A phenylalanine in one strand of the target offers its backbone to the binder's CDR3, at a site that also takes in a helical patch and proline-rich loops. The target is a CHAP domain-containing protein from Acidocella, possibly just one domain of it, and the binder is a 113-residue nanobody. All structures and effects here are computed by comparing predicted interfaces, and none is measured.

Target: MAHFDKDKFAEYITAHVSKQRFGEGRCAHYVRMALAAAGMRPVTWPEPARLWGGTLLALGFIPVPAPNYVPQKGDIVVIQPVKAGEAGHIEGYNGKNWVSDFVQDDFWPSHMYAKAKPGFVVYRRAD

Starting binder: QVQLVESGGGLVQPGRSLRLSCAASGYEFEYDAFAWYRQAPGKQRELVASIYQGDYTIYADSVKGRFTISRDNGKNTVYLQMNSLKPEDTAVYYCNVIGGDYWGQGTQVTVSS

Here is the predicted structure of the unmutated complex.
């Protein structure tokens, strides 16, 4: 299968952040562009982040068990929305920070997410 | 508020079967991922099985081929079918929304001759 270039993923996603915060829909766009730059080209991709678990599995990512989790470069997290029907959030780890359409200070992309702590899955590709 | 209620535990002889249920409410059941954990006395809680989007499943080596995790989105329920039970499977079983701090109270499974 295609090779996932984790260094290129981390470099690309970090280089393409904005200094301005964007809405939830933009996070999936940024992760998708970084995946493509890193050799991971999905045939189709959903607009809302909450649906990306299936897309990542189809790209050969596998879930990483939560207990004692330590982030690794190239990990991608899909976080379910705070409110039913909303887009949710998706972010990639660059080796230092979680990154979406901006470099995040925390795992949670906002105070709303940090308060609600919705379900999430970490995805990793072995190469 | 997310609530999880486990049921279906009991006392059974080795080689028998049990089916655990986890009824869930108050969130986006269809897109969440779920796990069954177990904890035996004096041991750490361990992952038994998990189910993700598209019904992708992962099993601990000790239960592969004997246990099956499944879900029914229409009933907001996750199941753990436990076949060929062994004394080593004796534990309190918990279901959990992966990534979240949402746990049920657990259900006791005891496998003893």
């Amino acid at each position: 299968m295609a090779h996932f270039d984790k260094d290129k993923f981390a470099e690309y996603i970090t280089a393409h952040v904005s200094k301005q915060r964007f809405g939830e829909g933009r996070c999936a766009h940024y992760v998708r562009m970084a995946l493509a730059a890193a050799g991971m080209r999905p045939v189709t991709w959903p607009e809302p982040a909450r649906l990306w678990g299936g897309t990542l599995l189809a790209l050969g990512f596998i879930p990483v068990p939560a207990p004692n989790y330590v982030p690794q470069k190239g990990d991608i997290v899909v976080i379910q929305p705070v409110k039913a029907g909303e887009a949710g959030h998706i972010e990639g780890y660059n080796g230092k920070n979680w990154v979406s359409d901006f470099v995040q200070d925390d795992f949670w992309p906002s105070h709303m997410y940090a308060k609600a702590k919705p379900g999430f899955v970490v995805y990793r590709r072995a190469d | 508020q997310v609530q999880l209620v486990e049921s279906g535990g009991g006392l059974v002889q080795p080689g028998r079967s049990l089916r655990l249920s986890c009824a869930a409410s108050g969130y986006e059941f269809e897109y969440d991922a779920f796990a069954w954990y177990r904890q035996a006395p004096g041991k750490q809680r361990e992952l038994v099985a998990s189910i993700y989007q598209g019904d992708y499943t992962i099993y601990a080596d000790s239960v592969k081929g004997r246990f099956t995790i499944s879900r029914d989105n229409g009933k907001n329920t996750v199941y753990l079918q436990m076949n060929s039970l062994k004394p080593e499977d004796t534990a309190v079983y918990y279901c959990n929304v992966i990534g979240g701090d949402y746990w049920g109270q657990g259900t006791q499974v005891t496998v003893s001759s």

Numbering runs sequentially along each chain, not by an antibody scheme. At the outset, the binder's I98 in CDR3 hydrogen-bonds to the target's F120, backbone to backbone. In CDR2, Y52 and Y56 flank the target's P63, while in CDR1, Y31 rests against the target's L51. Every swap is made in the template, the best binder so far.

Introducing Y31D, V97T and G99S is predicted to lower binding sharply. The complex cannot be modelled reliably. Aspartate is a poor substitute for a ring lying against the target's greasy L51, but the other swaps, near the target's G119, could share the blame. The starting design remains the template.

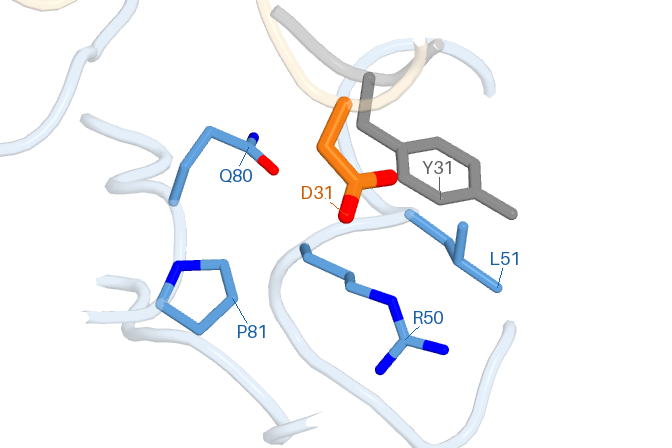
Y31D laid onto the earlier pose near the target's R50, L51 and Q80, with the old side chain gray, the new one orange and target residues blue. Dashes in these pictures mark polar contacts in a single prediction; the text goes by what most predictions agree on, which may be fewer bonds.

The binder bearing Y52E and G99N is expected to stick far worse than the template. Its placement is uncertain. Y52 covers the target's P63 and V121, nonpolar surfaces that probably suit a ring better than a charge, though the added bulk at 99, beside the target's F120, may also matter.

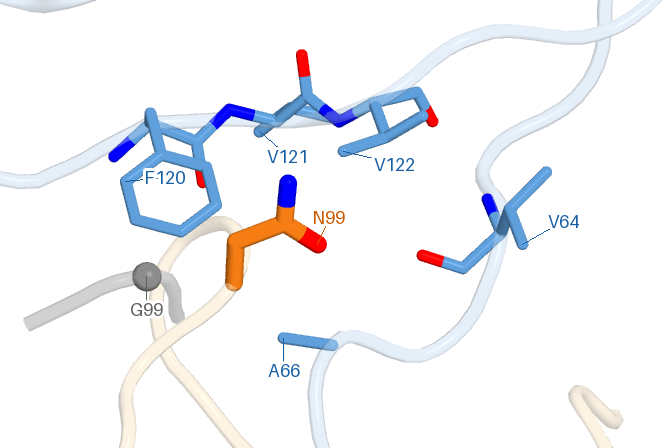
G99N with the target's F120 and V121.

With Q53E in place, the binder appears to underperform the template badly in the model. No dependable pose emerges. The binder's Q53 hydrogen-bonds to the target's backbone at R50, G53 and G54. Glutamate cannot donate such bonds, which may be costly in this setting.

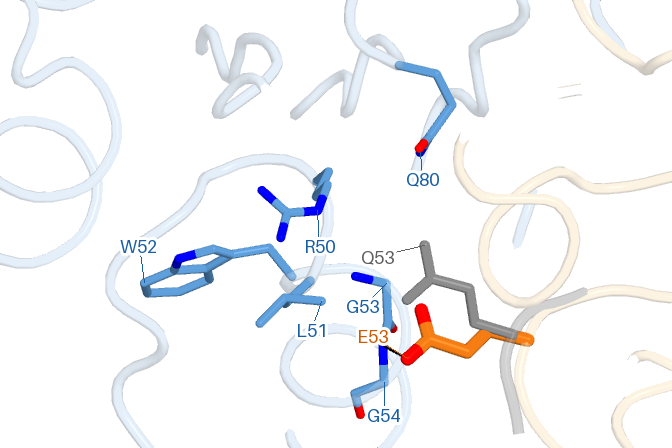
Q53E with the target's R50, G53 and G54.

Introduced into the template, A33D and Q53Y produce a large predicted loss in binding. Again the docking is unresolved. One swap puts a charge next to the target's nonpolar V121, and the other replaces the amide bonded to the helix backbone with a bulky ring. Either could be responsible.

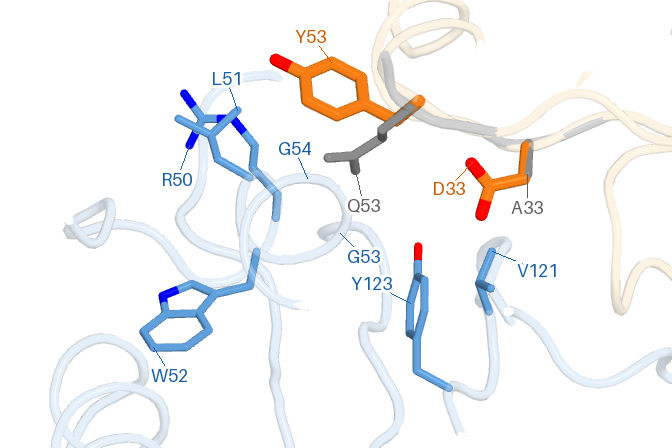
Q53Y and A33D laid onto the earlier pose near the target's G53, G54 and V121.

For the D32Y and Q53E variant, we'd expect binding to be stronger than the template's. The binder's Y32 lies against the target's Q80, which aspartate only grazed, and Y31 gains a backbone hydrogen bond to Q80. E53 meets the target's G53 and L57 and bonds to the G54 backbone. The binder's E28 now pairs with the target's R50 rather than G85, and I58 shifts from the target's P63 to P65. Since Q53E alone fares so poorly, D32Y is what rescues it, though whether glutamate itself helps is unknown. This becomes the template.

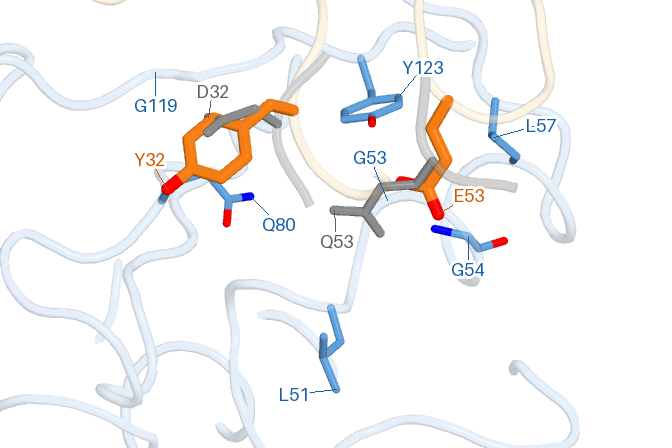
Q53E and D32Y with the target's G53, G54, L57 and Q80.

The next variant carries Y32F, and the computed verdict is destabilizing for binding. Phenylalanine still leans on the target's Q80. The missing hydroxyl evidently matters, although the contacts do not show why, and Y32 stays.

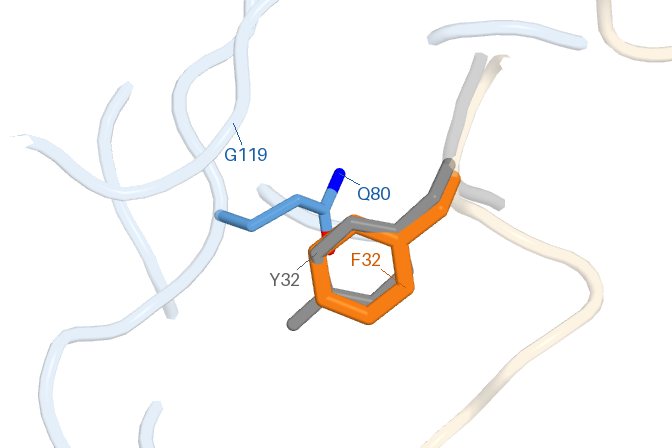
Y32F with the target's Q80 and G119.

Introducing Y27F is predicted to leave binding about intact. The binder's Y27 touches the target's A84, whereas phenylalanine makes no lasting contact, so that touch seems dispensable. The template is unchanged.

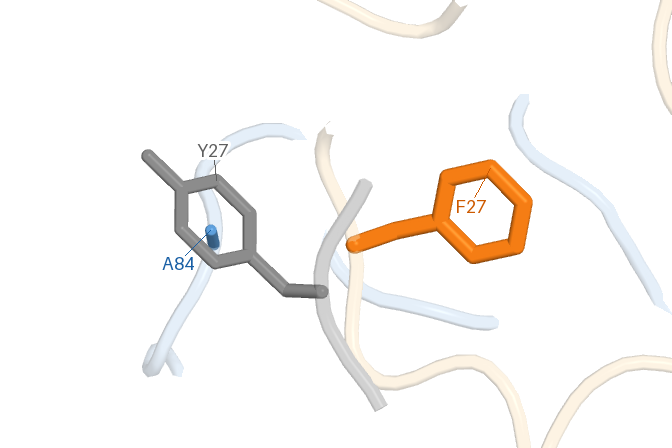
Y27F with the target's A84.

The binder bearing Y56V and G100F should, by the model, stick far worse than the template. It finds no convincing position. Valine is probably too short to span the target's L57, I62 and P63 as Y56 does, while a ring at 100 may crowd the target's loop from K117 to G119.

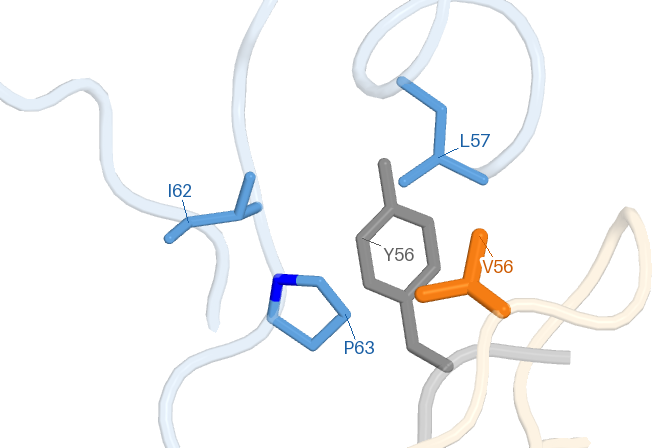
Y56V with the target's L57, I62 and P63.

With Y32S in place, the modelled binder appears to underperform the template. Serine hardly reaches the target's Q80, and new contacts from the binder's Y27 and E28 to the target's P81 to K83 stretch do not compensate. Neither a ring nor a hydroxyl alone seems to match tyrosine here.

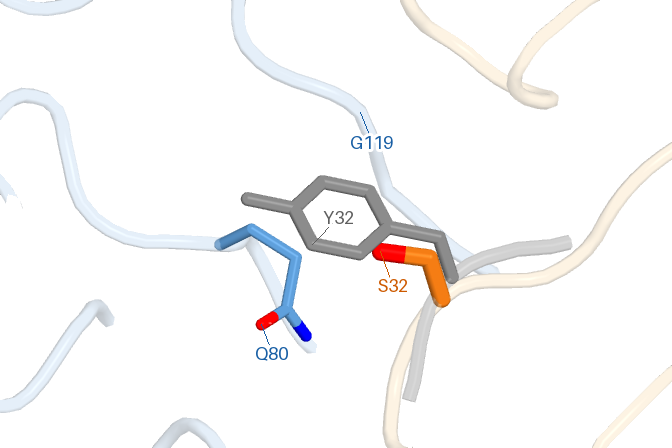
Y32S with the target's Q80 and G119.

Introduced into the template, Y27N, Y31S and V97F produce a steep loss in predicted binding. The binder's N27 still touches the target's A84, F97 presses against the target's G119, and S31 adds a hydrogen bond to the target's Q80. However, the cover over the target's L51 is gone, a plausible cost that this triple swap cannot isolate.

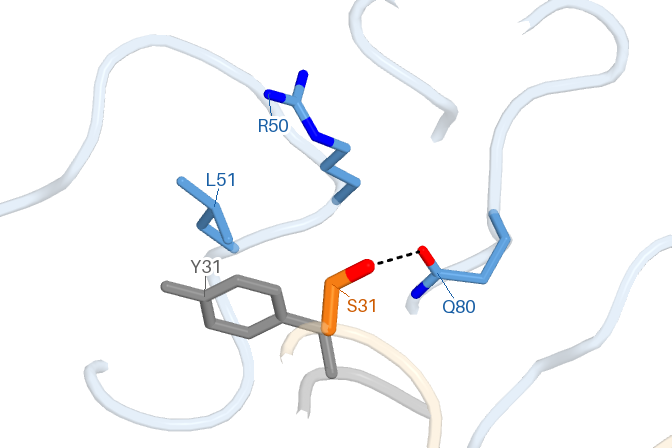
Y31S with the target's R50, L51 and Q80.

For the E28Q and I58R variant, we'd expect weaker binding than the template's. Neutral Q28 gives up the salt bridge to the target's R50 and sits by the target's P81, while the binder's Y31 loses its bond to Q80. These losses may outweigh the hydrogen bond that R58 adds to the target's P63 backbone.

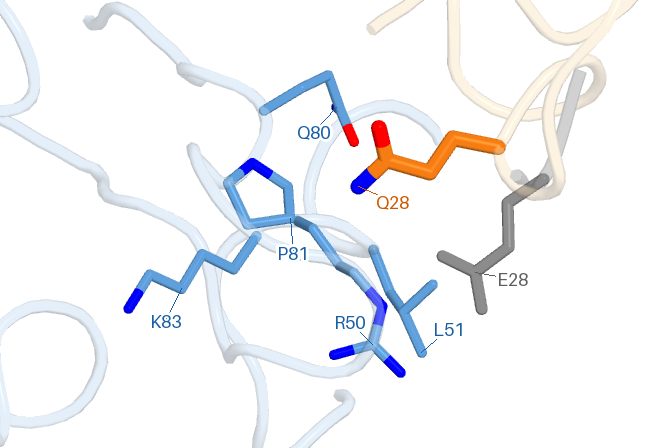
E28Q with the target's R50 and P81.

Y31M and Y52L come together, and the computed verdict is strongly destabilizing. The model cannot settle on a complex. Both replacements are hydrophobic, which suggests that greasiness alone is not enough at one or both positions. Flat rings may fit the target's L51, P63 and V121 better.

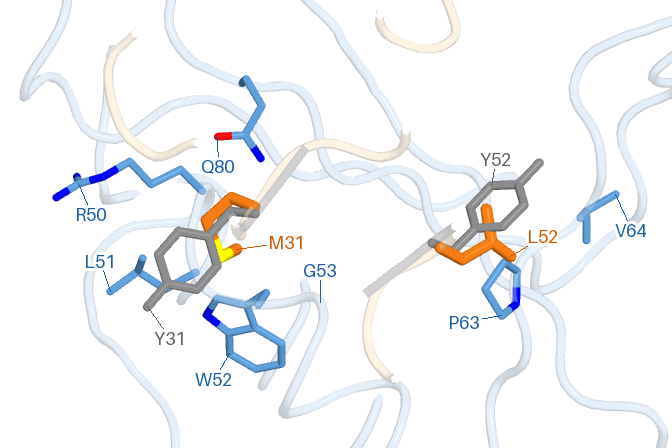
Y31M and Y52L laid onto the earlier pose near the target's L51 and P63.

Introducing Y31E and G100K is predicted to lower binding greatly. No trustworthy arrangement results. Glutamate replaces the ring over the target's L51, and lysine brings bulk and like charge near the target's K117. Each seems unfavorable, but their effects cannot be separated.

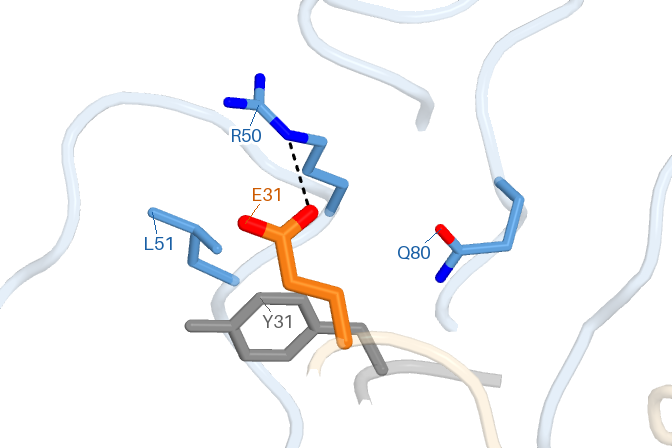
Y31E with the target's R50, L51 and Q80.

The binder bearing E28Y and V97S is expected to stick less well than the template. Y28 spreads over the target's R50, P81 and A84 and bonds to the G85 backbone, but it cannot form a salt bridge. S97 loses a faint touch on the target's G119. As with glutamine at 28, the lost charge pair is a reasonable suspect.

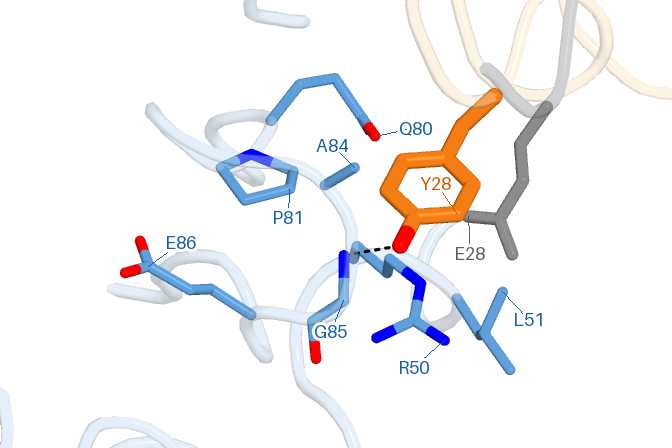
E28Y with the target's R50, P81, A84 and G85.

With Y102E in place, the binder appears to fall short of the template in the prediction. Y102 only brushes the target's A116, P118 and G119, and glutamate leaves them altogether. Contacts gained elsewhere do not make up the difference, so even a lightly engaged ring may be useful here.

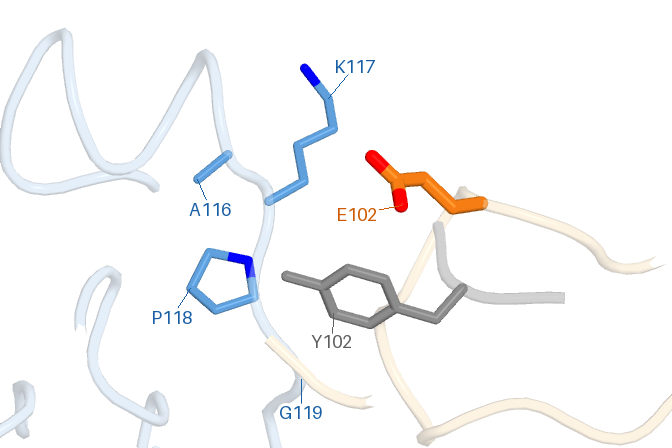
Y102E with the target's A116, P118 and G119.

Introduced into the template, Y27V, Y32D and E53S produce a predicted loss in binding. The binder's V27 lets go of the target's A84, while D32 stays against the target's Q80. S53 keeps the target's G53 but misses G54 and L57, and the binder's E28 abandons its salt bridge. The result fits a preference for Y32 without singling it out.

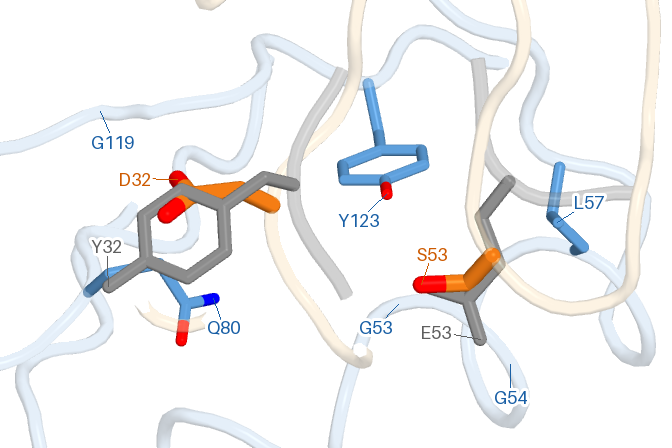
E53S and Y32D with the target's G53, G54, L57 and Q80.

For the Y27L variant, we'd expect binding to be stronger than the template's. Leucine makes no persistent contact, giving up the target's A84, yet in CDR3 the binder's D101 and Y102 settle against the target's K117 and P118. The benefit seems indirect, perhaps through how CDR1 sits, since phenylalanine also releases A84 without any gain. This is the new template.

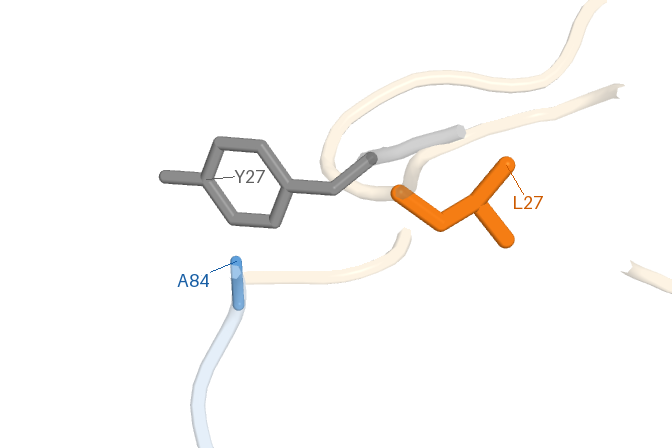
Y27L with the target's A84.

With A33R as the change, the computed verdict is strongly destabilizing for binding. Arginine reaches the target's V121, and the binder's E53 trades its bond to the target's G54 for one to Y123. A long, charged side chain beside a nonpolar strand residue probably disturbs the fit, so alanine stays.

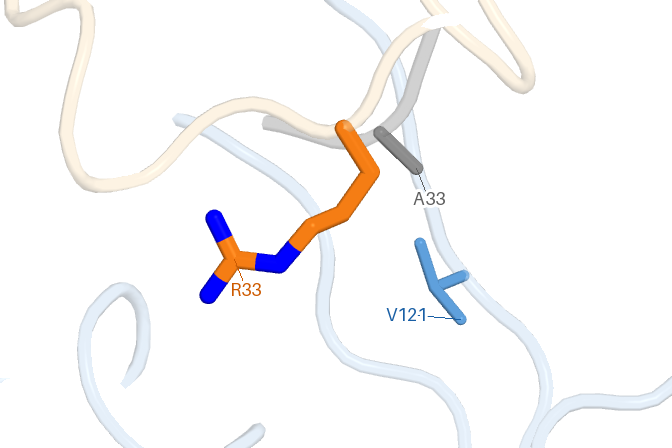
A33R with the target's V121.

Introducing D55H, I58D and I98V is predicted to raise binding. The binder's position 55 stays clear of the target, D58 still meets the target's P65, and V98 preserves the backbone bond to the target's F120. The binder's E53 actually loses its contacts with G54 and L57. The contacts do not explain the gain, and no single swap can claim it. All three are kept.

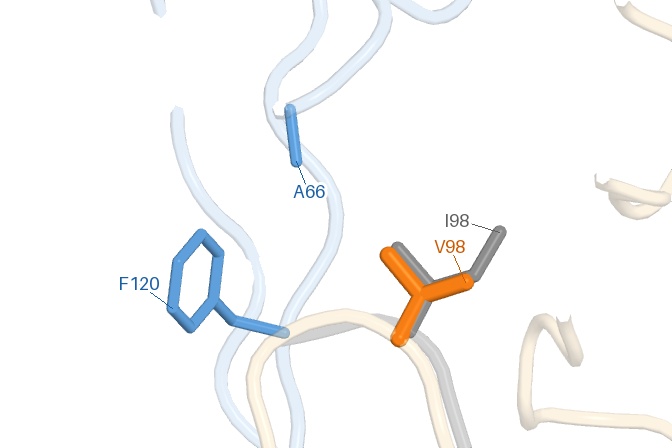
I98V with the target's A66 and F120.

This last variant is the best overall, with a confidently modelled interface and far better predicted binding than the start. It carries Y27L, D32Y, Q53E, D55H, I58D and I98V.

Final binder: QVQLVESGGGLVQPGRSLRLSCAASGLEFEYYAFAWYRQAPGKQRELVASIYEGHYTDYADSVKGRFTISRDNGKNTVYLQMNSLKPEDTAVYYCNVVGGDYWGQGTQVTVSS

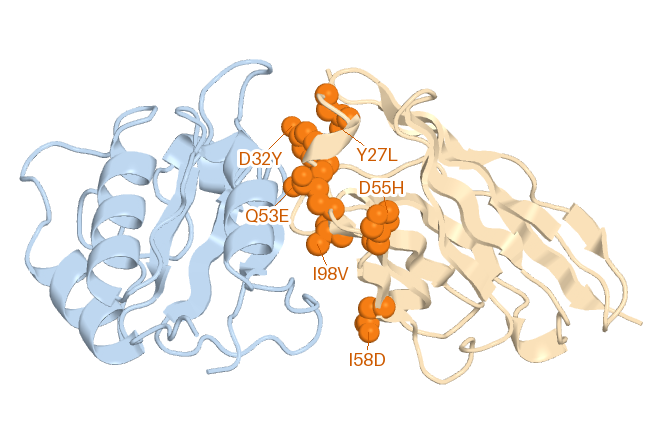
The whole final complex, with the target pale blue, the binder pale orange and side chains that differ from the start as orange spheres.

For this target, the predictions favor a binder built around tyrosines: Y31 on the target's L51, Y52 on its P63 and V121, and Y56 across its L57, I62 and P63. Those three are only ever changed alongside other swaps, so the evidence is firmer for Y32, which outdoes both phenylalanine and serine against the target's Q80. An acidic residue at the binder's 28 appears to suit the target's R50, and leucine is preferred at 27 despite making no steady contact.

In CDR3, the favored design pairs the backbones of V98 and D101 with the target's F120 and K117, and keeps Y102 against the target's P118. The binder's framework L47 and CDR2 D58 meet the target's P67 and P65. The predictions argue against charge or bulk at the binder's 33, glutamate at 102, and glutamate at 53 without the tyrosine at 32. More tentatively, they discourage replacing the glycines at 99 and 100, or trading the central rings for extra hydrogen bonds.